Biochemist: This site mixes charged glutamates with small alanines on its helices, next to a tail bearing histidine and cysteine. How does a binder cover so mixed a surface? The target is a rhodanese-related sulfurtransferase from Microbulbifer.

Target sequence: MIKTIAEIVGPAKAQCNLVSAEEAAAIKAQAPDTLILDVREPAEAEKLKTEGSVNIPRGILEMKIGEVATSSDQPILIHCATGGRAALSAVALANMGYTNVRVIDADCESVAACLHC

Starting minibinder, 93 residues: SEAERLFKEKARLLIEYHRHAREYKRVVKTDRRRARRALREAIRALREAVRVVEEIQRVVRPDDERSQRRAEAIPILLPAHRQKLQAAERRLQ

A model of the two together, with the target as the first chain:
């Protein structure tokens, strides 16, 4: 009866607009007001910081996103450690009415490498 | 795949570059010897990363859709890497 993590994350990713770390960096370069959102726990972000990102842990995302997002159609790129939490977050933001959300489907090392530029 | 391995190598080198670039910025006004050392290491890492990116462009195969999509961003990103490398090399002079 309890769904596996794959049974939750798979359908969430299917609903999402997925991009690579390299595509995310190109998007940010071409639209500088893009919000880079890191939904990892603070301890994870301390160990490997994604420069230029805003860290809002998955567990408080819905309560805090309105303090950092500038509009419902602001480009938002979400990442986490491997993409699962990011996909679930993107579904939550879409349900809140954010219309321009993409998930960086890459590990956090690739994200940090590409977006520190 | 070969391209995937090279993408992982690129990520490792860019993270190394960022570490040394951050050290440079931290010490450039207080310790010129450490600053120059950090700058040399940043240049080495970035130069290697540029070479790896160029190799990705040569080896990525059309039937490797995931690597193809990642490589499509390279024309936008590679000029910026080259500019940073050139600026850092000038600063070391």

Structural biologist: It approaches with its first and third helices. All structures and binding outcomes here are computed, not measured. Each trial mutates the best binder so far, which we call the reference.

Biochemist: How does K10R fare against the starting design?

Structural biologist: It is predicted to fare worse. K10, on helix 1, forms a salt bridge with target E22, and with arginine the model cannot place the binder reliably. The charge is unchanged, so the shape of the side chain may matter.

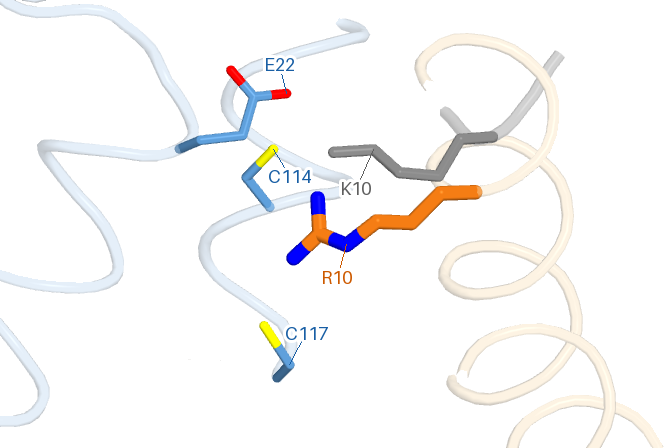
K10R near target E22, C114 and C117, with the old side chain gray, the new one orange and target residues blue. Throughout, dashed lines are the polar contacts of just the one model drawn; the description keeps to bonds found in a majority of the models.

Biochemist: Can I order R70I without worrying about losing binding?

Structural biologist: No, predicted binding drops. R70, on helix 3, lies against target S20 and E22 and pairs with the E22 carboxylate. Isoleucine cannot supply that charge, which may be why no dependable pose emerges.

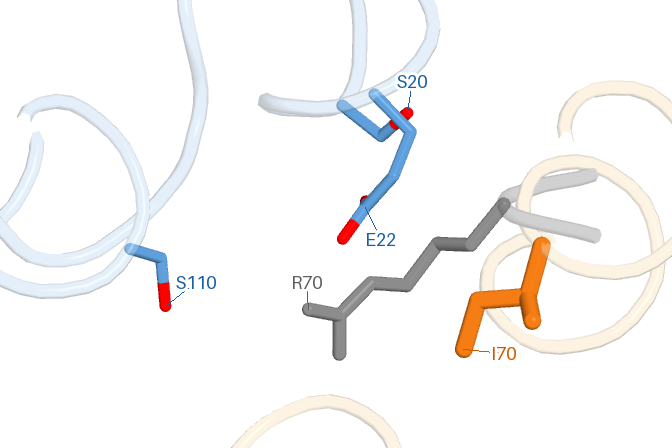
R70I laid onto the earlier design's pose, with target S20, E22 and S110.

Biochemist: My budget covers only improvements. Does A73Y qualify?

Structural biologist: It doesn't; computed binding goes down. A73, on helix 3, rests against target E22. The variant's placement is uncertain, but a tyrosine ring plausibly needs more room than this close approach allows.

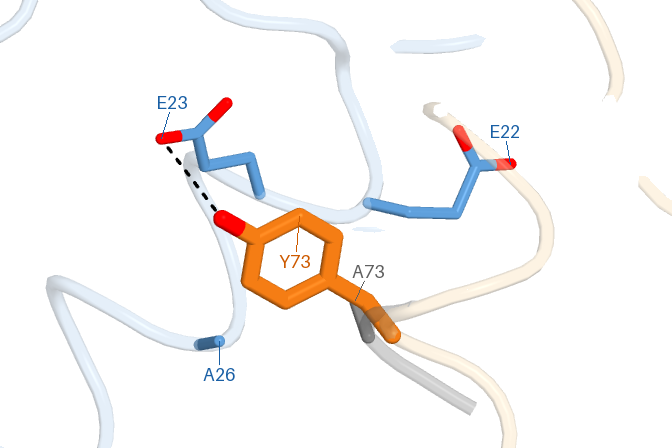
A73Y with target E22, E23 and A26.

Biochemist: How does H18R with R69V compare with the reference?

Structural biologist: Worse, by prediction, and without a settled pose. In the reference, H18 on helix 1 hydrogen-bonds to the backbone of target A113 and touches H116 and C117, while R69 on helix 3 only grazes target E23. Either mutation could be responsible.

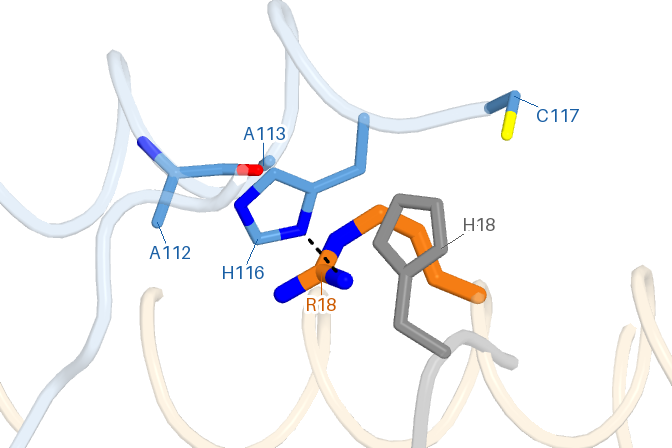
H18R with target A112, A113, H116 and C117.

Biochemist: Is H81W safe to order?

Structural biologist: Yes, binding is expected to improve. Both residues at this helix 3 position lean on target C117, and the broader indole may cover it better. Elsewhere, binder R66 gains a hydrogen bond to the backbone of target D105, and binder A73 reaches target E23. H81W joins the reference.

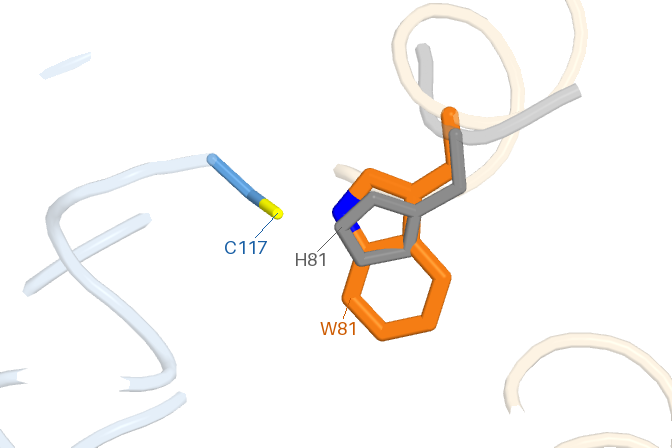
H81W with target C117.

Biochemist: Does I76E earn a place in my budget?

Structural biologist: No, predicted binding falls sharply. I76, on helix 3, sits against target A26 and Q30, and the glutamate variant has no clear binding arrangement. Burying a carboxylate beside an alanine methyl is probably costly.

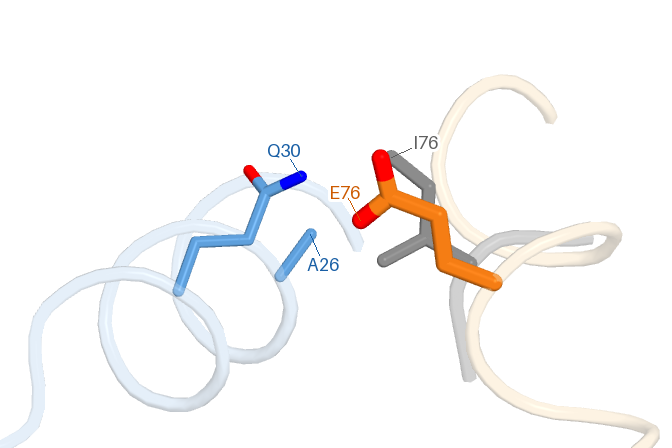
I76E laid onto the earlier design's pose, with target A26 and Q30.

Biochemist: How does I15S with K84T fare?

Structural biologist: Far worse in the model, which finds no convincing pose. I15, on helix 1, covers target E109 and A113, while K84, on helix 3, only skims target H116 and C117 in this reference. Serine offers much less nonpolar surface, but I cannot separate that from the effect of K84T.

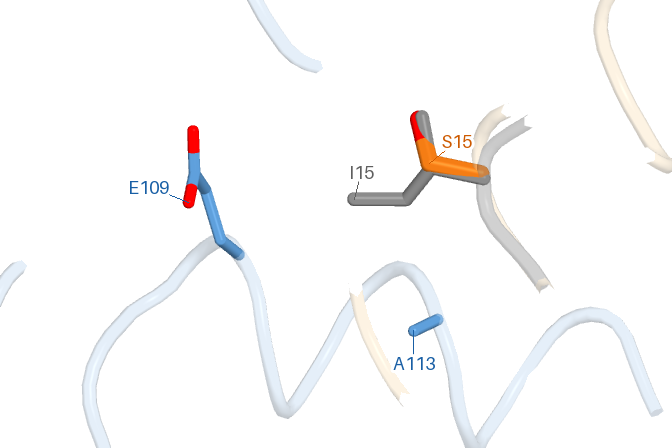
I15S laid onto the earlier design's pose, with target E109 and A113.

Biochemist: Can I order L14A and expect to keep binding?

Structural biologist: No, a large drop is predicted. L14, on helix 1, reaches target A113 and C117. The alanine variant cannot be positioned with confidence, and a lone methyl probably leaves that patch unfilled.

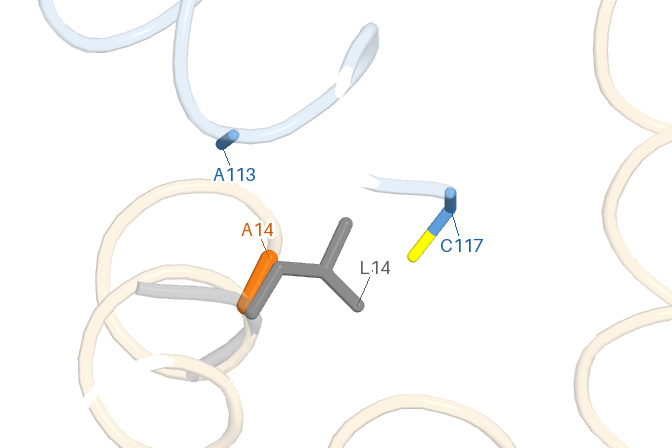
L14A laid onto the earlier design's pose, with target A113 and C117.

Biochemist: Does I76Y count as an improvement?

Structural biologist: It doesn't; modelled binding falls a long way, and the pose is again uncertain. With both glutamate and tyrosine failing, I infer that target A26 and Q30 suit a compact aliphatic partner.

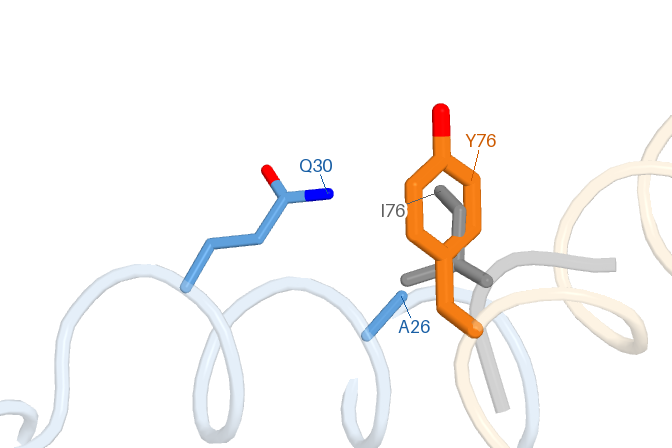
I76Y with target A26 and Q30.

Biochemist: How does I15L fare against the reference?

Structural biologist: It is predicted to fare far better. Leucine keeps isoleucine's contacts with target E109 and A113 and adds A112. Moving the branch away from the backbone seems to fit the same nonpolar bulk more closely to those alanines, and leucine also favors helices. I15L is carried forward.

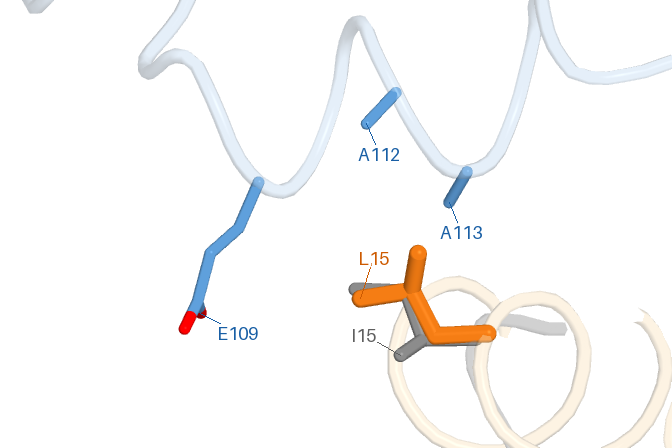
I15L with target E109, A112 and A113.

Biochemist: Could I order R69N without risking binding?

Structural biologist: No, expect a steep predicted loss. In the current reference, R69 forms a salt bridge with target E23 and hydrogen-bonds to the backbone of target L18. Asparagine hardly reaches E23, and the binder shifts. Both length and charge may count here.

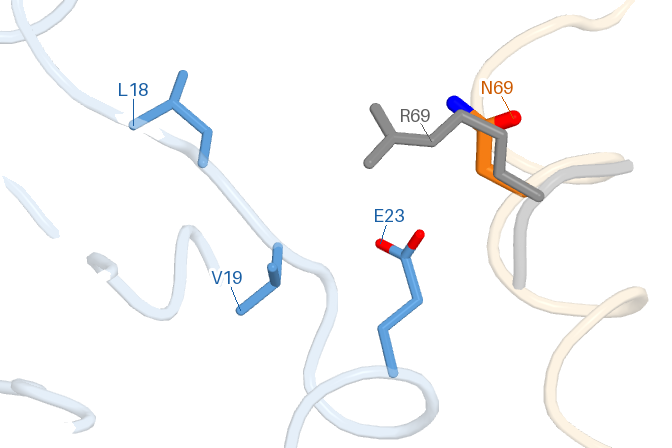
R69N with target L18, V19 and E23.

Biochemist: Is L14I with A73G worth my budget?

Structural biologist: No, computed binding is much weaker, with no trustworthy pose. In the reference, L14 contacts target A113, and A73 contacts target E22 and E23. Isoleucine changes the branching, while glycine removes a methyl and can loosen a helix. Either or both may hurt.

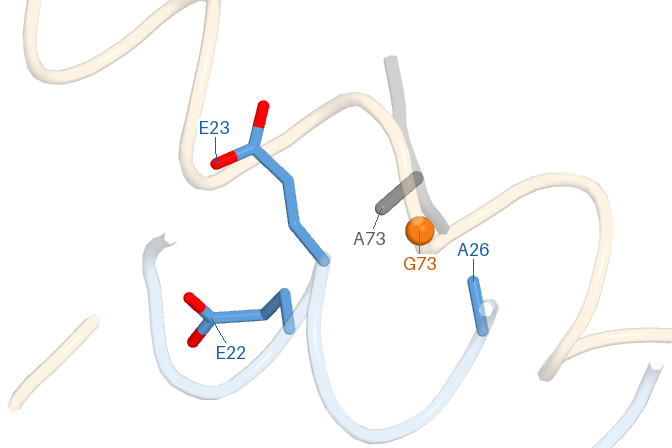
A73G laid onto the earlier design's pose, with target E22, E23 and A26.

Biochemist: How does K10Y compare?

Structural biologist: It fares about equally in the prediction. Tyrosine replaces the salt bridge to target E22 with a hydrogen bond, stays against that residue and also touches target C114. Meanwhile binder F7 loses target E22, and binder I76 loses target Q30, so gains and losses may cancel. Charge seems dispensable here, although the contacts don't explain the earlier arginine result. The reference keeps K10.

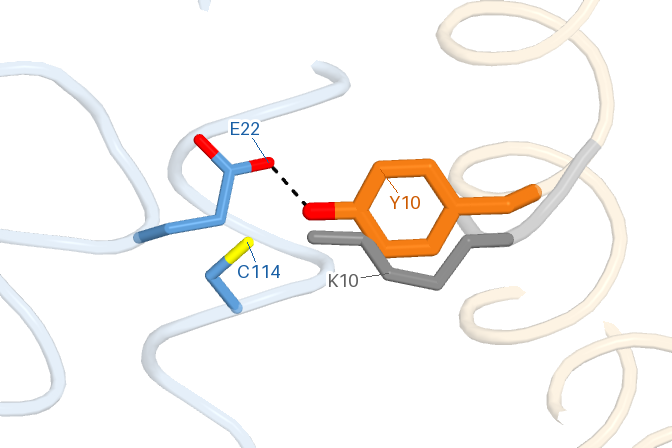
K10Y with target E22 and C114.

Biochemist: Can I order K84V without losing binding?

Structural biologist: No, binding is predicted to drop. K84 only brushes target C117 in the reference, and valine makes no lasting contact with the target. So faint a contact hardly explains the loss, though valine's weaker preference for helices might contribute.

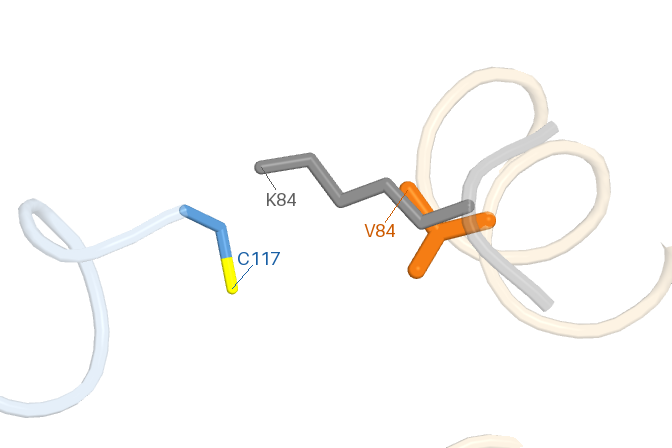
K84V with target C117.

Biochemist: Does A11V with H18N qualify for the budget?

Structural biologist: It qualifies; predicted binding goes up. On helix 1, A11 scarcely meets target S110 and A113, whereas valine nestles against both and E109. Asparagine stays against target H116 and C117, trading histidine's hydrogen bond to the A113 backbone for bonds to the backbones of A112 and C117.

Binder L14 and Y17 also gain target H116, and Y17 gains C117, while binder A73 loses target E23 and binder L77 loses target E22. Better filling and better hydrogen bonding are both plausible, so neither mutation gets sole credit. Both enter the reference.

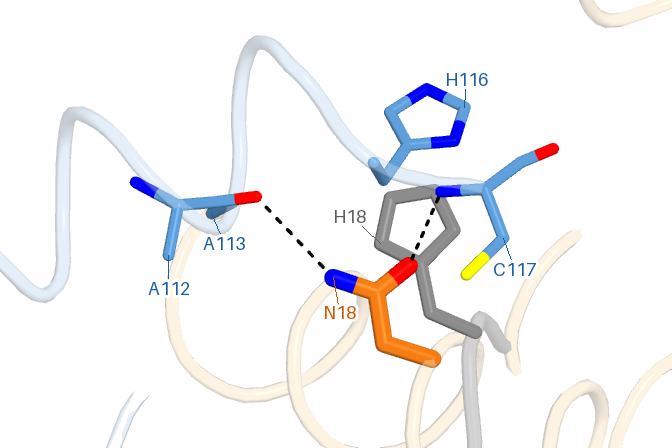
H18N with target A112, A113, H116 and C117.

Biochemist: How does R69Y fare?

Structural biologist: Far worse, according to the model. Tyrosine gives up the salt bridge with target E23, instead touching target S20 and hydrogen-bonding to the backbones of V19 and S20. Binder N18 loses its hydrogen bond to target C117, binder R22 leaves C117, and binder R70 stops resting on target E22. Together with R69N, this suggests that neutral polar contacts cannot replace the charge pair.

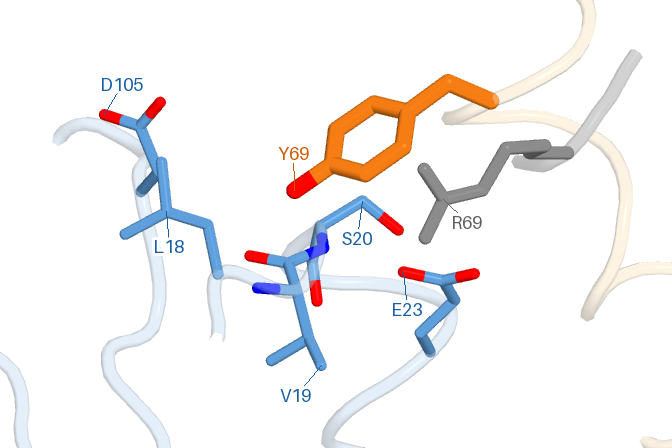
R69Y with target L18, V19, S20, E23 and D105.

Biochemist: Is L14N with R22K a safe order?

Structural biologist: No, predicted binding drops heavily. Asparagine keeps leucine's contact with target A113 but loses H116. Binder R22, on helix 1, forms a salt bridge with target E51 and touches C117, whereas lysine holds neither.

Binder K10 gains packing against target E22, but Y17 loses its contact with target C117, N18 its hydrogen bond there, and W81 its hydrogen bond to target H116. The hold on the target's tail appears to loosen, though I cannot divide the blame between the mutations.

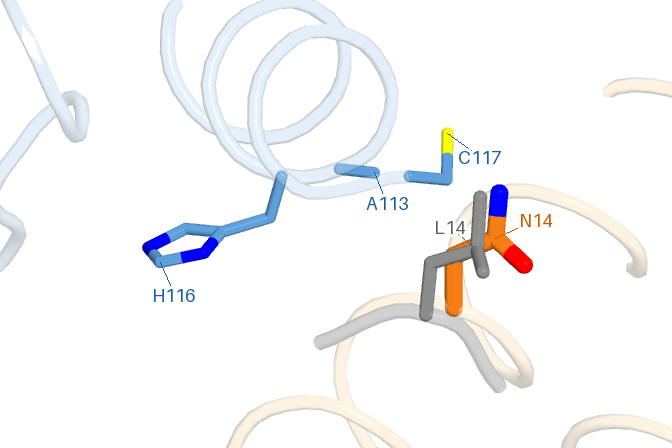
L14N with target A113, H116 and C117.

Biochemist: Does A21L qualify as an improvement?

Structural biologist: It doesn't; computed binding is about flat. A21, on helix 1, sits at the fringe of target C117. Leucine makes fuller contact, but binder Y17 loses its own contact with C117, so one may simply replace the other. The reference keeps A21.

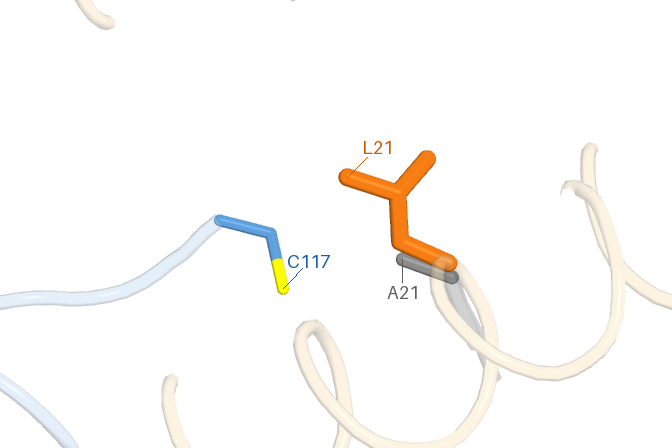
A21L with target C117.

Biochemist: Which design comes out best overall?

Structural biologist: The one carrying A11V, I15L, H18N and H81W. It is predicted to bind far better than the starting design, and its interface is modelled with confidence.

Final sequence: SEAERLFKEKVRLLLEYNRHAREYKRVVKTDRRRARRALREAIRALREAVRVVEEIQRVVRPDDERSQRRAEAIPILLPAWRQKLQAAERRLQ

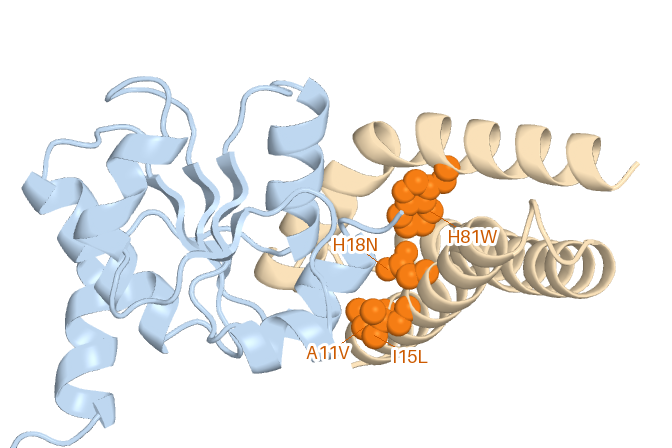
The final complex, with the target pale blue, the binder pale orange and side chains that differ from the start as orange spheres.

Biochemist: So what does this target want from a binder?

Structural biologist: The predictions favor aliphatic side chains around target A113: leucine at binder positions 14 and 15, with valine at 11. At the target's H116 and C117, they favor tryptophan at binder position 81 and a hydrogen-bonding asparagine at 18, supported by Y17 and K84. The evidence for V11 and N18 applies only to the pair.

For the target's acids, they favor binder R69 facing E23 and R70 facing E22. Binder R22 pairs with target E51, though it is never changed alone, and position 10 accepts lysine or tyrosine. Helix 3 does best with small A73 and aliphatic I76 against the target helix running from E22 to Q30.

The predictions argue against shrinking L14, neutralizing R69 or R70, or putting arginine at 10, tyrosine at 73, glutamate or tyrosine at 76, or valine at 84. Extra bulk at 21 brings no predicted gain.